The binder covered a largely helical surface of a DUF2383 domain-containing protein from Hyphomicrobium. Alanines and larger aliphatic side chains made up much of this patch, interspersed with charged residues.

Target sequence: MSVDTSGDYLSRVERAYQGEVYGEALYRGIAEALDDPERAEKWRVLAELEVVIKARMRDLVAKLGGDTAESEVFRQKGVNNVQKYVSLHWTDFMALYSKELVPVIARYGELEQLCAPEDAKTLRFLTEHEVVTKAFCDLELAGQPDISIAPTVALIAAMRAA

Starting minibinder, 94 residues: FFDDDDDDDDDDDARLLRRAWRFLSPAFEKLEEKYEEIKRSDPSSELPKEVEAAMEQFDQAFPDPETSPGSPDAAEDEYRAAQNLTKVLLLLSQ

Predicted complex (target, then binder):
């Protein structure tokens, strides 16, 4: 019955870190594949968000004594999944991705509850970067493309300032 | 020891916040338009209180868009205002 929560915590932090390696590759690939230049730029901003949070997660993994090497398997999976999304009509893409982020946000919220107090700020940013990505999708679906990327831009600024 | 006078770090932060301003001002205007529309159609609606709260948070976060945008507290306040604005716009976009 005993679960080693410290081992489970590091393992989950490492998985989240590799999730950012995946996400950066996926979002850059989406930006490169999209024909609409404004939509492509939004995905470049989302990729920038992935880079910023990845750097924070790398520092956390290092602090916890984990492996900071970026996984080629996760990066390649990101590249390979680009066509899953860009082949969809835009609204179907936004709806699918918004739905897929729901369990991710929930898992990162659980990770926040497990963390030591000194890790809490980084793990809050981890959750929030998925929240703003979901908000991007949801605002696009709601017919608000002029403002859809604004929360992402604000979060990038907050993370760079912190 | 880093020499803080030779670096344009504050200019980079200001550029990022001006980019955010470019997107946030239209969002605030859309929120105001929805608020007035709801008040006109149903003056007793409880929904306007949540909208009013988001508007007040935005005003507090951006009381002067030319104020030291490089401050860590300023950027975080703007992020929180953007989050609340997003939440209310999604709620109203049903």
């Amino acid at each position: 019955m005993s679960v080693d929560t410290s081992g489970d915590y590091l393992s989950r932090v490492e998985r989240a870190y590799q999730g950012e390696v995946y996400g950066e590759a996926l979002y850059r690939g989406i930006a490169e594949a999209l024909d609409d230049p404004e939509r492509a730029e939004k995905w470049r901003v989302l990729a920038e968000l992935e880079v910023v949070i990845k750097a924070r997660m790398r520092d956390l993994v290092a602090k916890l004594g984990g492996d900071t090497a970026e996984s080629e398997v996760f990066r390649q999976k990101g590249v390979n999944n680009v066509q899953k999304y860009v082949s969809l009509h835009w609204t179907d893409f936004m709806a699918l991705y918004s739905k897929e982020l729901v369990p991710v946000i929930a898992r990162y919220g659980e990770l926040e509850q497990l963390c030591a107090p000194e890790d809490a700020k980084t793990l809050r940013f981890l959750t929030e970067h998925e929240v703003v990505t979901k908000a991007f999708c949801d605002l696009e679906l709601a017919g608000q493309p002029d403002i859809s990327i604004a929360p992402t831009v604000a979060l990038i600024a907050a993370m760079r300032a912190a | 020891f880093f020499d803080d006078d030779d670096d344009d770090d504050d200019d980079d932060d200001a550029r990022l916040l001006r980019r955010a301003w470019r997107f946030l001002s239209p969002a605030f205007e859309k929120l105001e338009e929805k608020y007035e529309e709801i008040k006109r159609s149903d003056p007793s609606s409880e929904l306007p209180k949540e909208v009013e709260a988001a508007m007040e948070q935005f005003d507090q976060a951006f009381p002067d868009p030319e104020t030291s945008p490089g401050s860590p507290d300023a950027a975080e306040d703007e992020y929180r205002a953007a989050q609340n604005l997003t939440k209310v716009l999604l709620l109203l976009s049903q």

All structures and outcomes were computed rather than measured, with each effect judged by comparing predicted interfaces.

At the start, the binder's first helix supplied Arg19, which formed a salt bridge with target Glu48, and Phe23, Leu24 and Ala27, which lay over target Ile147, Ile149 and Ala150. Its third helix supplied Tyr79, Thr86, Leu89 and Leu90. Each mutant was made from, and compared with, the best design so far, called the baseline.

## Mutant 1: Tyr79 to Lys

The first edit was Tyr79 to Lys, and predicted binding worsened. The tyrosine had hydrogen-bonded to target Glu128 and rested against target Ala154, Leu155 and Ala158. Lysine could in principle pair with the glutamate, but it lacks a broad ring for packing. The mutant could not be placed reliably, leaving that explanation an inference.

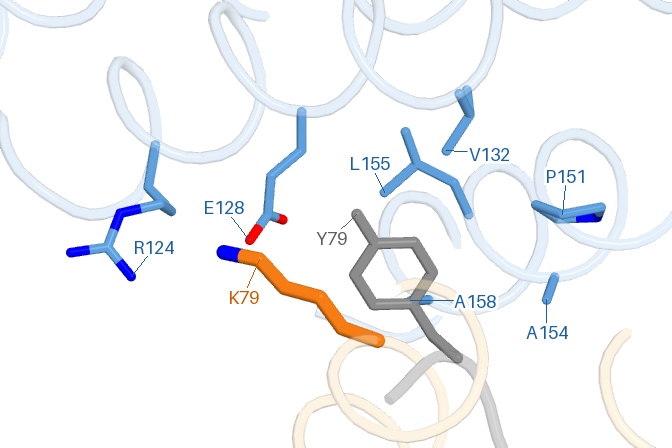
Tyr79 to Lys overlaid on the earlier pose, with the old side chain gray, the new one orange and target residues, including Glu128 and Leu155, blue. Dashes in these pictures mark polar contacts in a single prediction; the discussion ignores those that don't recur across predictions.

## Mutant 2: Tyr79 to Ser

Tyr79 to Ser brought a predicted loss in complex formation. No dependable pose emerged. Serine kept a hydroxyl, but was probably too short to reach target Glu128 or cover the nonpolar surface beside it.

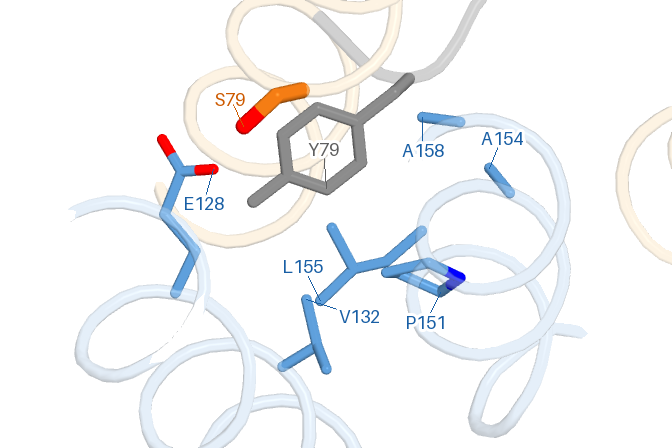
Tyr79 to Ser overlaid on the earlier pose, near target Glu128, Ala154 and Leu155.

## Mutant 3: Pro26 to Arg

The prediction placed Pro26 to Arg about level with the baseline, and the edit was not kept. This first-helix proline had only grazed target Ile147, and the arginine's placement was uncertain. Removing a proline often steadies a helix, but no benefit to the interface showed here.

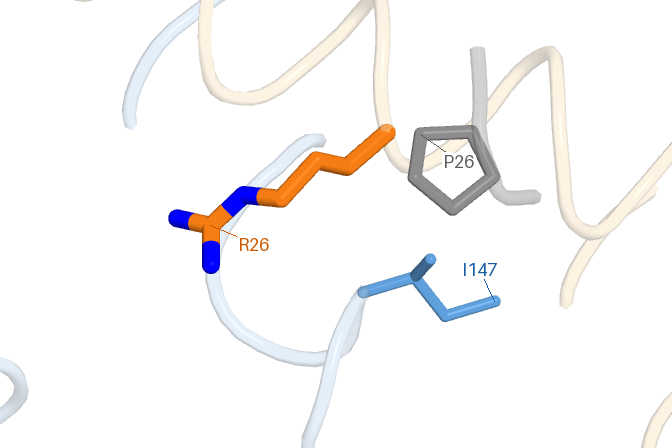
Pro26 to Arg beside target Ile147.

## Mutant 4: Gln83 to Tyr

Upon the change of Gln83 to Tyr, the complex was predicted to form about as readily. The third-helix glutamine had made only marginal contact with target Glu128. With no trustworthy pose for the tyrosine, there was no evidence that its ring found a partner, and glutamine stayed.

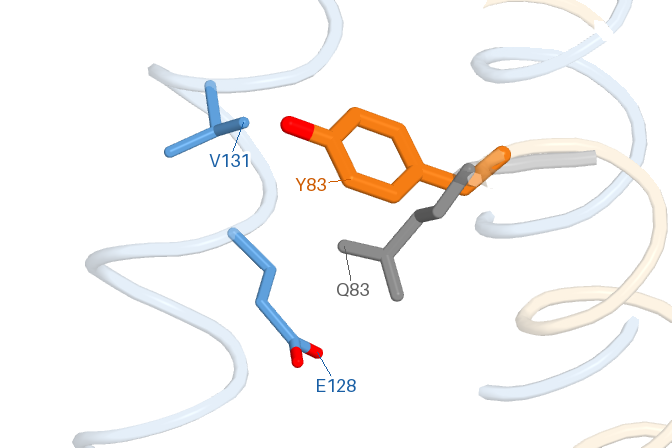
Gln83 to Tyr with target Glu128 and Val131.

## Mutant 5: Tyr79 to Ala

The Tyr79 to Ala form was expected to grip the target less tightly. Its contacts could not be established. Alanine suits a helix well, so the likely cost was losing the ring and hydroxyl that had linked target Glu128 with the patch around Leu155. The starting design remained the baseline.

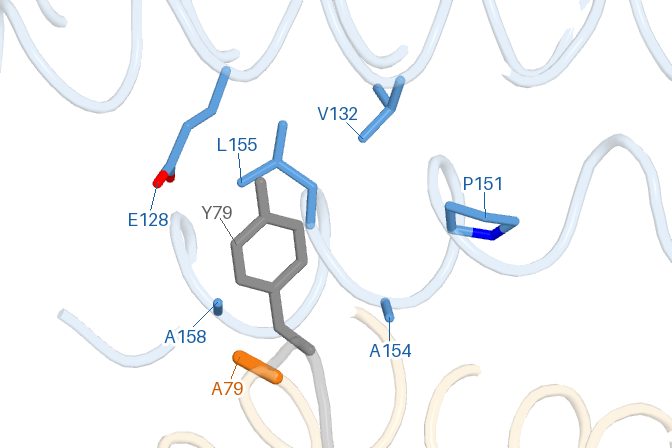
Tyr79 to Ala overlaid on the earlier pose, facing target Glu128, Leu155 and Ala158.

## Mutant 6: Glu78 to Thr

Glu78 to Thr made the design a stronger predicted binder and was carried forward. Both side chains merely brushed target Ala154 from the third helix, and the differences lay elsewhere. Binder Ala20, Ala75 and Ala82 gained packing against target Ala154, Ala158 and Pro151, respectively. Binder Lys30 lost its hydrogen bond to target Gln144, and binder Thr86 its contact with target Pro151. A smaller, uncharged residue may have let the helices settle against this alanine-rich surface.

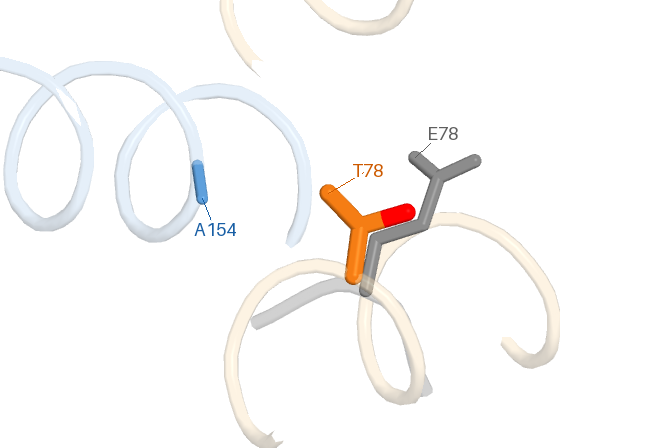
Glu78 to Thr next to target Ala154.

## Mutant 7: Leu90 to His

When the edit was Leu90 to His, predicted binding worsened sharply. This third-helix leucine had lain against target Asp138 and Leu139, whereas the mutant had no credible pose. A polar, flat imidazole was probably a poor substitute for leucine against the target's own leucine.

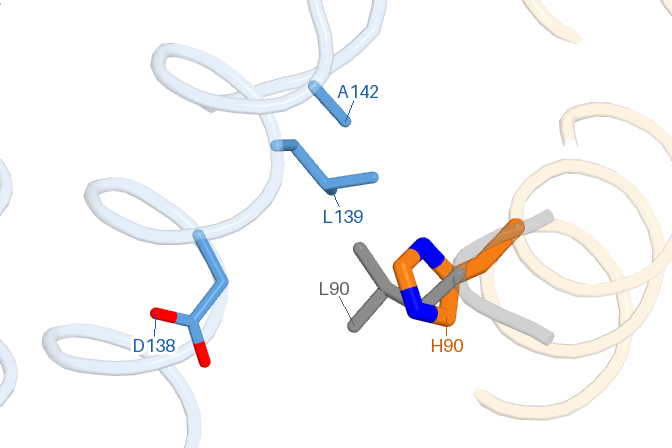
Leu90 to His with target Asp138, Leu139 and Ala142.

## Mutant 8: Phe1 to Leu

Phe1 to Leu made no real difference to modelled complex formation and was dropped. Neither residue held a lasting contact with the target from the binder's N-terminal loop. Changes elsewhere, including binder Phe23 gaining target Val153 and binder Ala75 losing target Ala158, had no evident net effect.

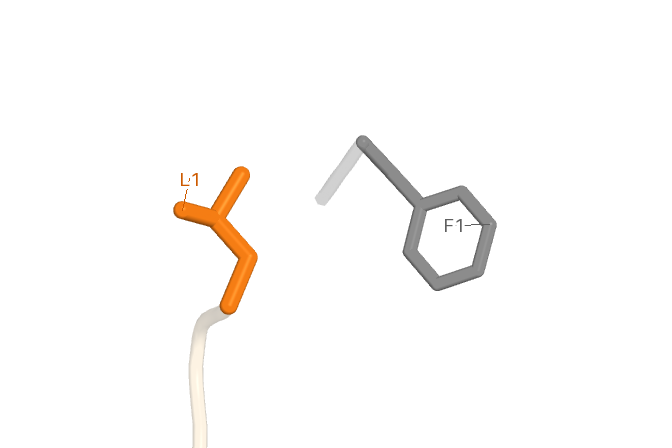
Phe1 to Leu, with the old binder overlaid on the new pose and no target residue near enough to draw.

## Mutant 9: Ala75 to Asn

The computed ranking put Ala75 to Asn below the baseline. The third-helix alanine had sat against target Ala157 and Ala158, while asparagine only skimmed Ala158. Binder Ala74 and Thr86 picked up packing, but binder Arg19, Ala20 and Ala82 lost some. The polar amide plausibly fitted badly among methyl groups that offered it no hydrogen bond.

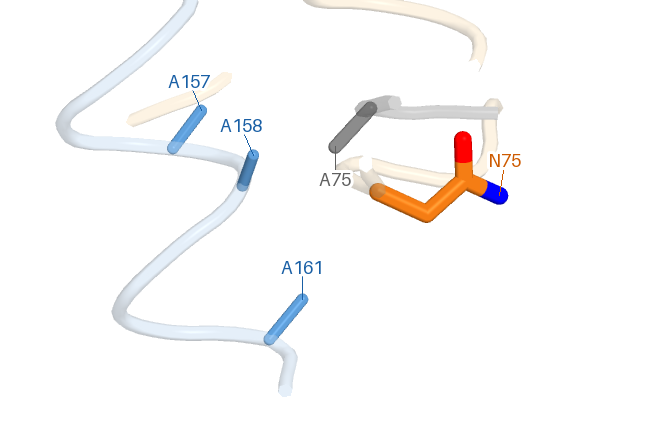
Ala75 to Asn opposite target Ala157, Ala158 and Ala161.

## Mutant 10: Tyr79 to Pro

After the Tyr79 to Pro edit, the complex was predicted to form far less readily. In this baseline, tyrosine hydrogen-bonded to target Glu128 and packed against it and target Val132, Ala154 and Leu155. The mutant's pose was unresolved, but proline presumably forfeited those contacts and also strained the third helix, since it lacks a backbone NH.

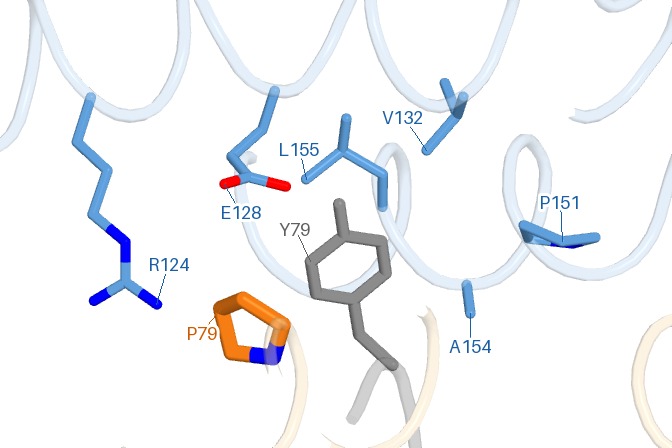
Tyr79 to Pro overlaid on the earlier pose, among target Glu128, Val132, Ala154 and Leu155.

## Mutant 11: Tyr79 to His

The Tyr79 to His form was modelled as gripping the target about as tightly. Histidine kept the hydrogen bond and the packing with target Glu128 and Leu155, and traded target Val132 and Ala154 for Ala158. Among other shifts, binder Lys30 regained its bond to target Gln144. An aromatic ring with a polar group apparently supplied what lysine, serine, alanine and proline had not. With no net gain, tyrosine was retained.

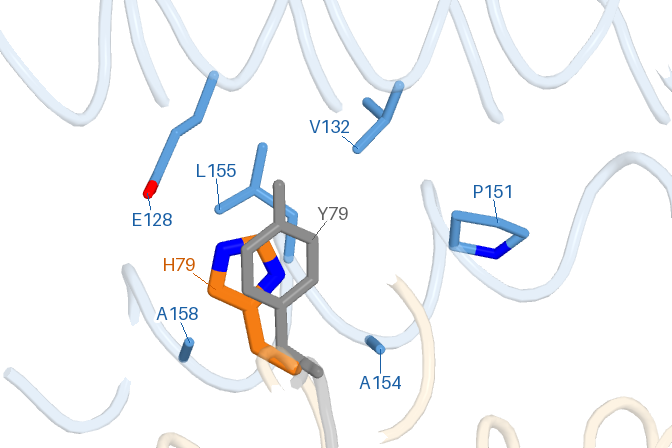
Tyr79 to His with target Glu128, Leu155 and Ala158.

## Mutant 12: Asp13 to Asn

Asp13 to Asn raised the binder's predicted potency and joined Thr78 in the baseline. In the first helix, aspartate had been in faint contact with target Arg160, and asparagine extended this light touch to target Ala157 and Ala161. A close approach between the like charges of binder Arg80 and target Arg124 also disappeared. That had happened in mutants 8 and 11 without benefit, so the contacts did not clearly explain the gain.

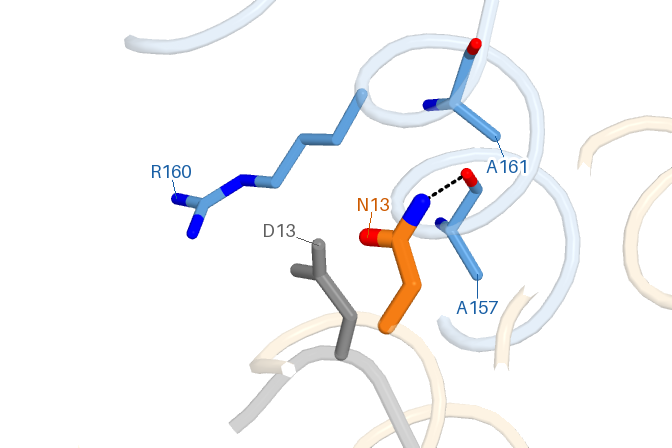
Asp13 to Asn near target Ala157, Arg160 and Ala161.

## Mutant 13: Ala75 to Trp

The next edit was Ala75 to Trp, and computed binding weakened. Alanine in this baseline packed against target Ala158, and tryptophan added target Ala157 and Ala161. Wider contact was therefore not enough; the bulky, rigid indole may have been awkward to fit between the helices.

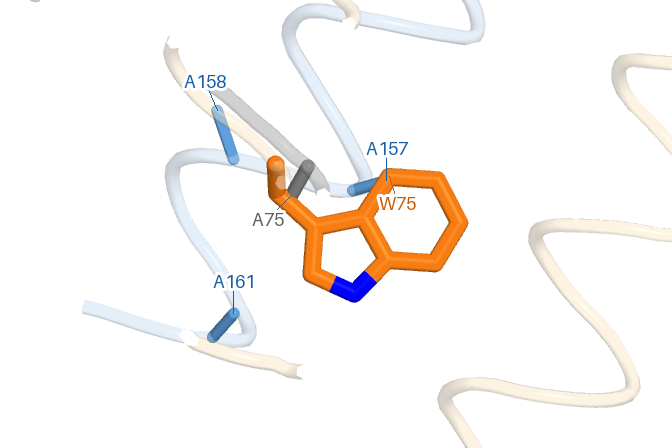
Ala75 to Trp alongside target Ala157, Ala158 and Ala161.

## Mutant 14: Tyr79 to Ala

Tyr79 to Ala, now made in the baseline carrying Asn13 and Thr78, caused a large predicted loss in complex formation. The side chain that had engaged target Glu128, Val132, Ala154 and Leu155 was cut back to a methyl, and again no reliable pose resulted. The gains elsewhere had evidently not made the ring dispensable.

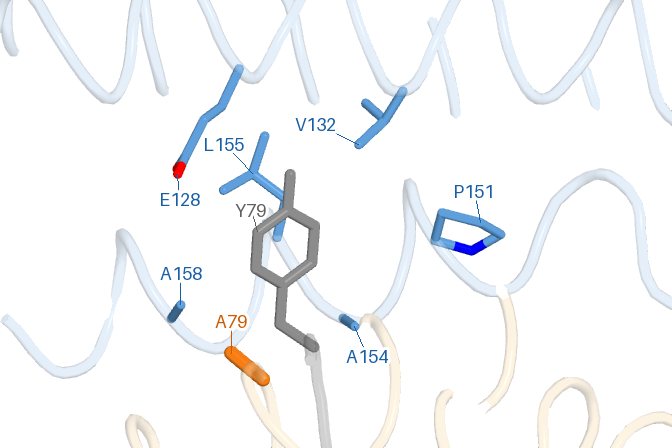
Tyr79 to Ala with target Glu128, Val132, Ala154 and Leu155.

## Mutant 15: Ala75 to Leu

The prediction ranked Ala75 to Leu above the baseline, and the edit was kept. Packing at this position moved from target Ala158 to Ala161. Binder Glu76 gained a salt bridge with target Arg124, and binder Thr86 returned to target Pro151. In exchange, binder Tyr79 and Gln83 lost hydrogen bonds to target Glu128, and binder Arg80 again approached target Arg124. Being nonpolar, unlike asparagine, and smaller than tryptophan, leucine may have seated the third helix more favorably.

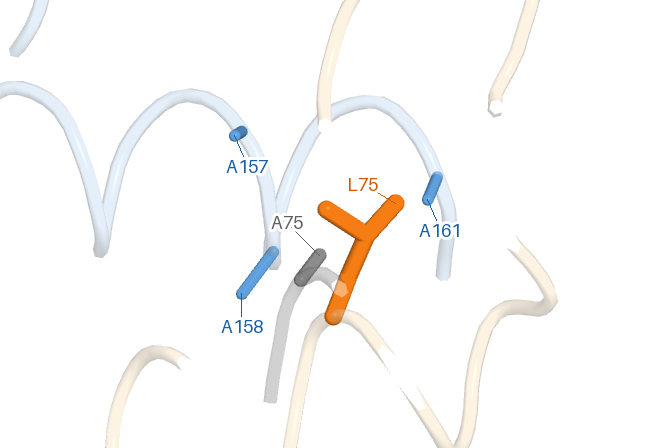
Ala75 to Leu facing target Ala157, Ala158 and Ala161.

## The resulting design

The best design combined Asp13 to Asn, Ala75 to Leu and Glu78 to Thr. It was predicted to bind far better than the start, with a confidently modelled interface.

Final sequence: FFDDDDDDDDDDNARLLRRAWRFLSPAFEKLEEKYEEIKRSDPSSELPKEVEAAMEQFDQAFPDPETSPGSPDALEDTYRAAQNLTKVLLLLSQ

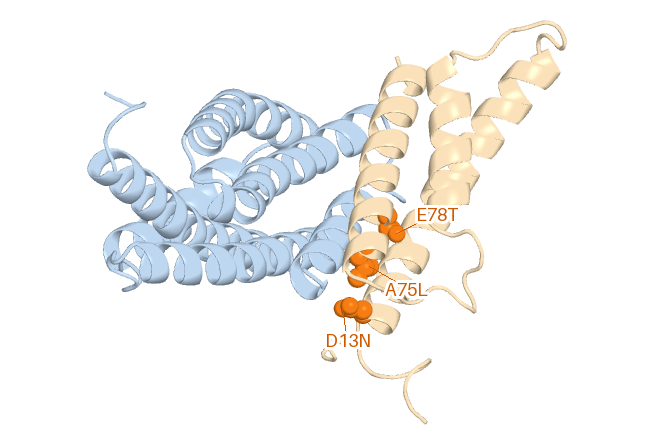
The whole final complex, with the target pale blue, the binder pale orange and the side chains changed from the start as orange spheres.

## What the target wanted

The predictions favored an aromatic ring at binder position 79, either tyrosine or histidine, lying against target Glu128 and Leu155. Its packing may have mattered more than its hydrogen bond, which the best design lacked. They also favored leucine at position 90 against target Leu139, and a medium-sized aliphatic side chain at 75 against target Ala161. At the lightly contacting positions 13 and 78, neutral asparagine and threonine fared better than the original acids.

In the final model, binder Leu16, Phe23, Leu24, Ala27 and Thr86 provided further packing, while binder Arg19, Lys30 and Glu76 formed salt bridges with target Glu48, Asp146 and Arg124, respectively. None of these positions was edited, so their importance went untested.

The predictions argued most strongly against histidine at 90 and proline or alanine at 79, and also against lysine or serine at 79 and asparagine or tryptophan at 75.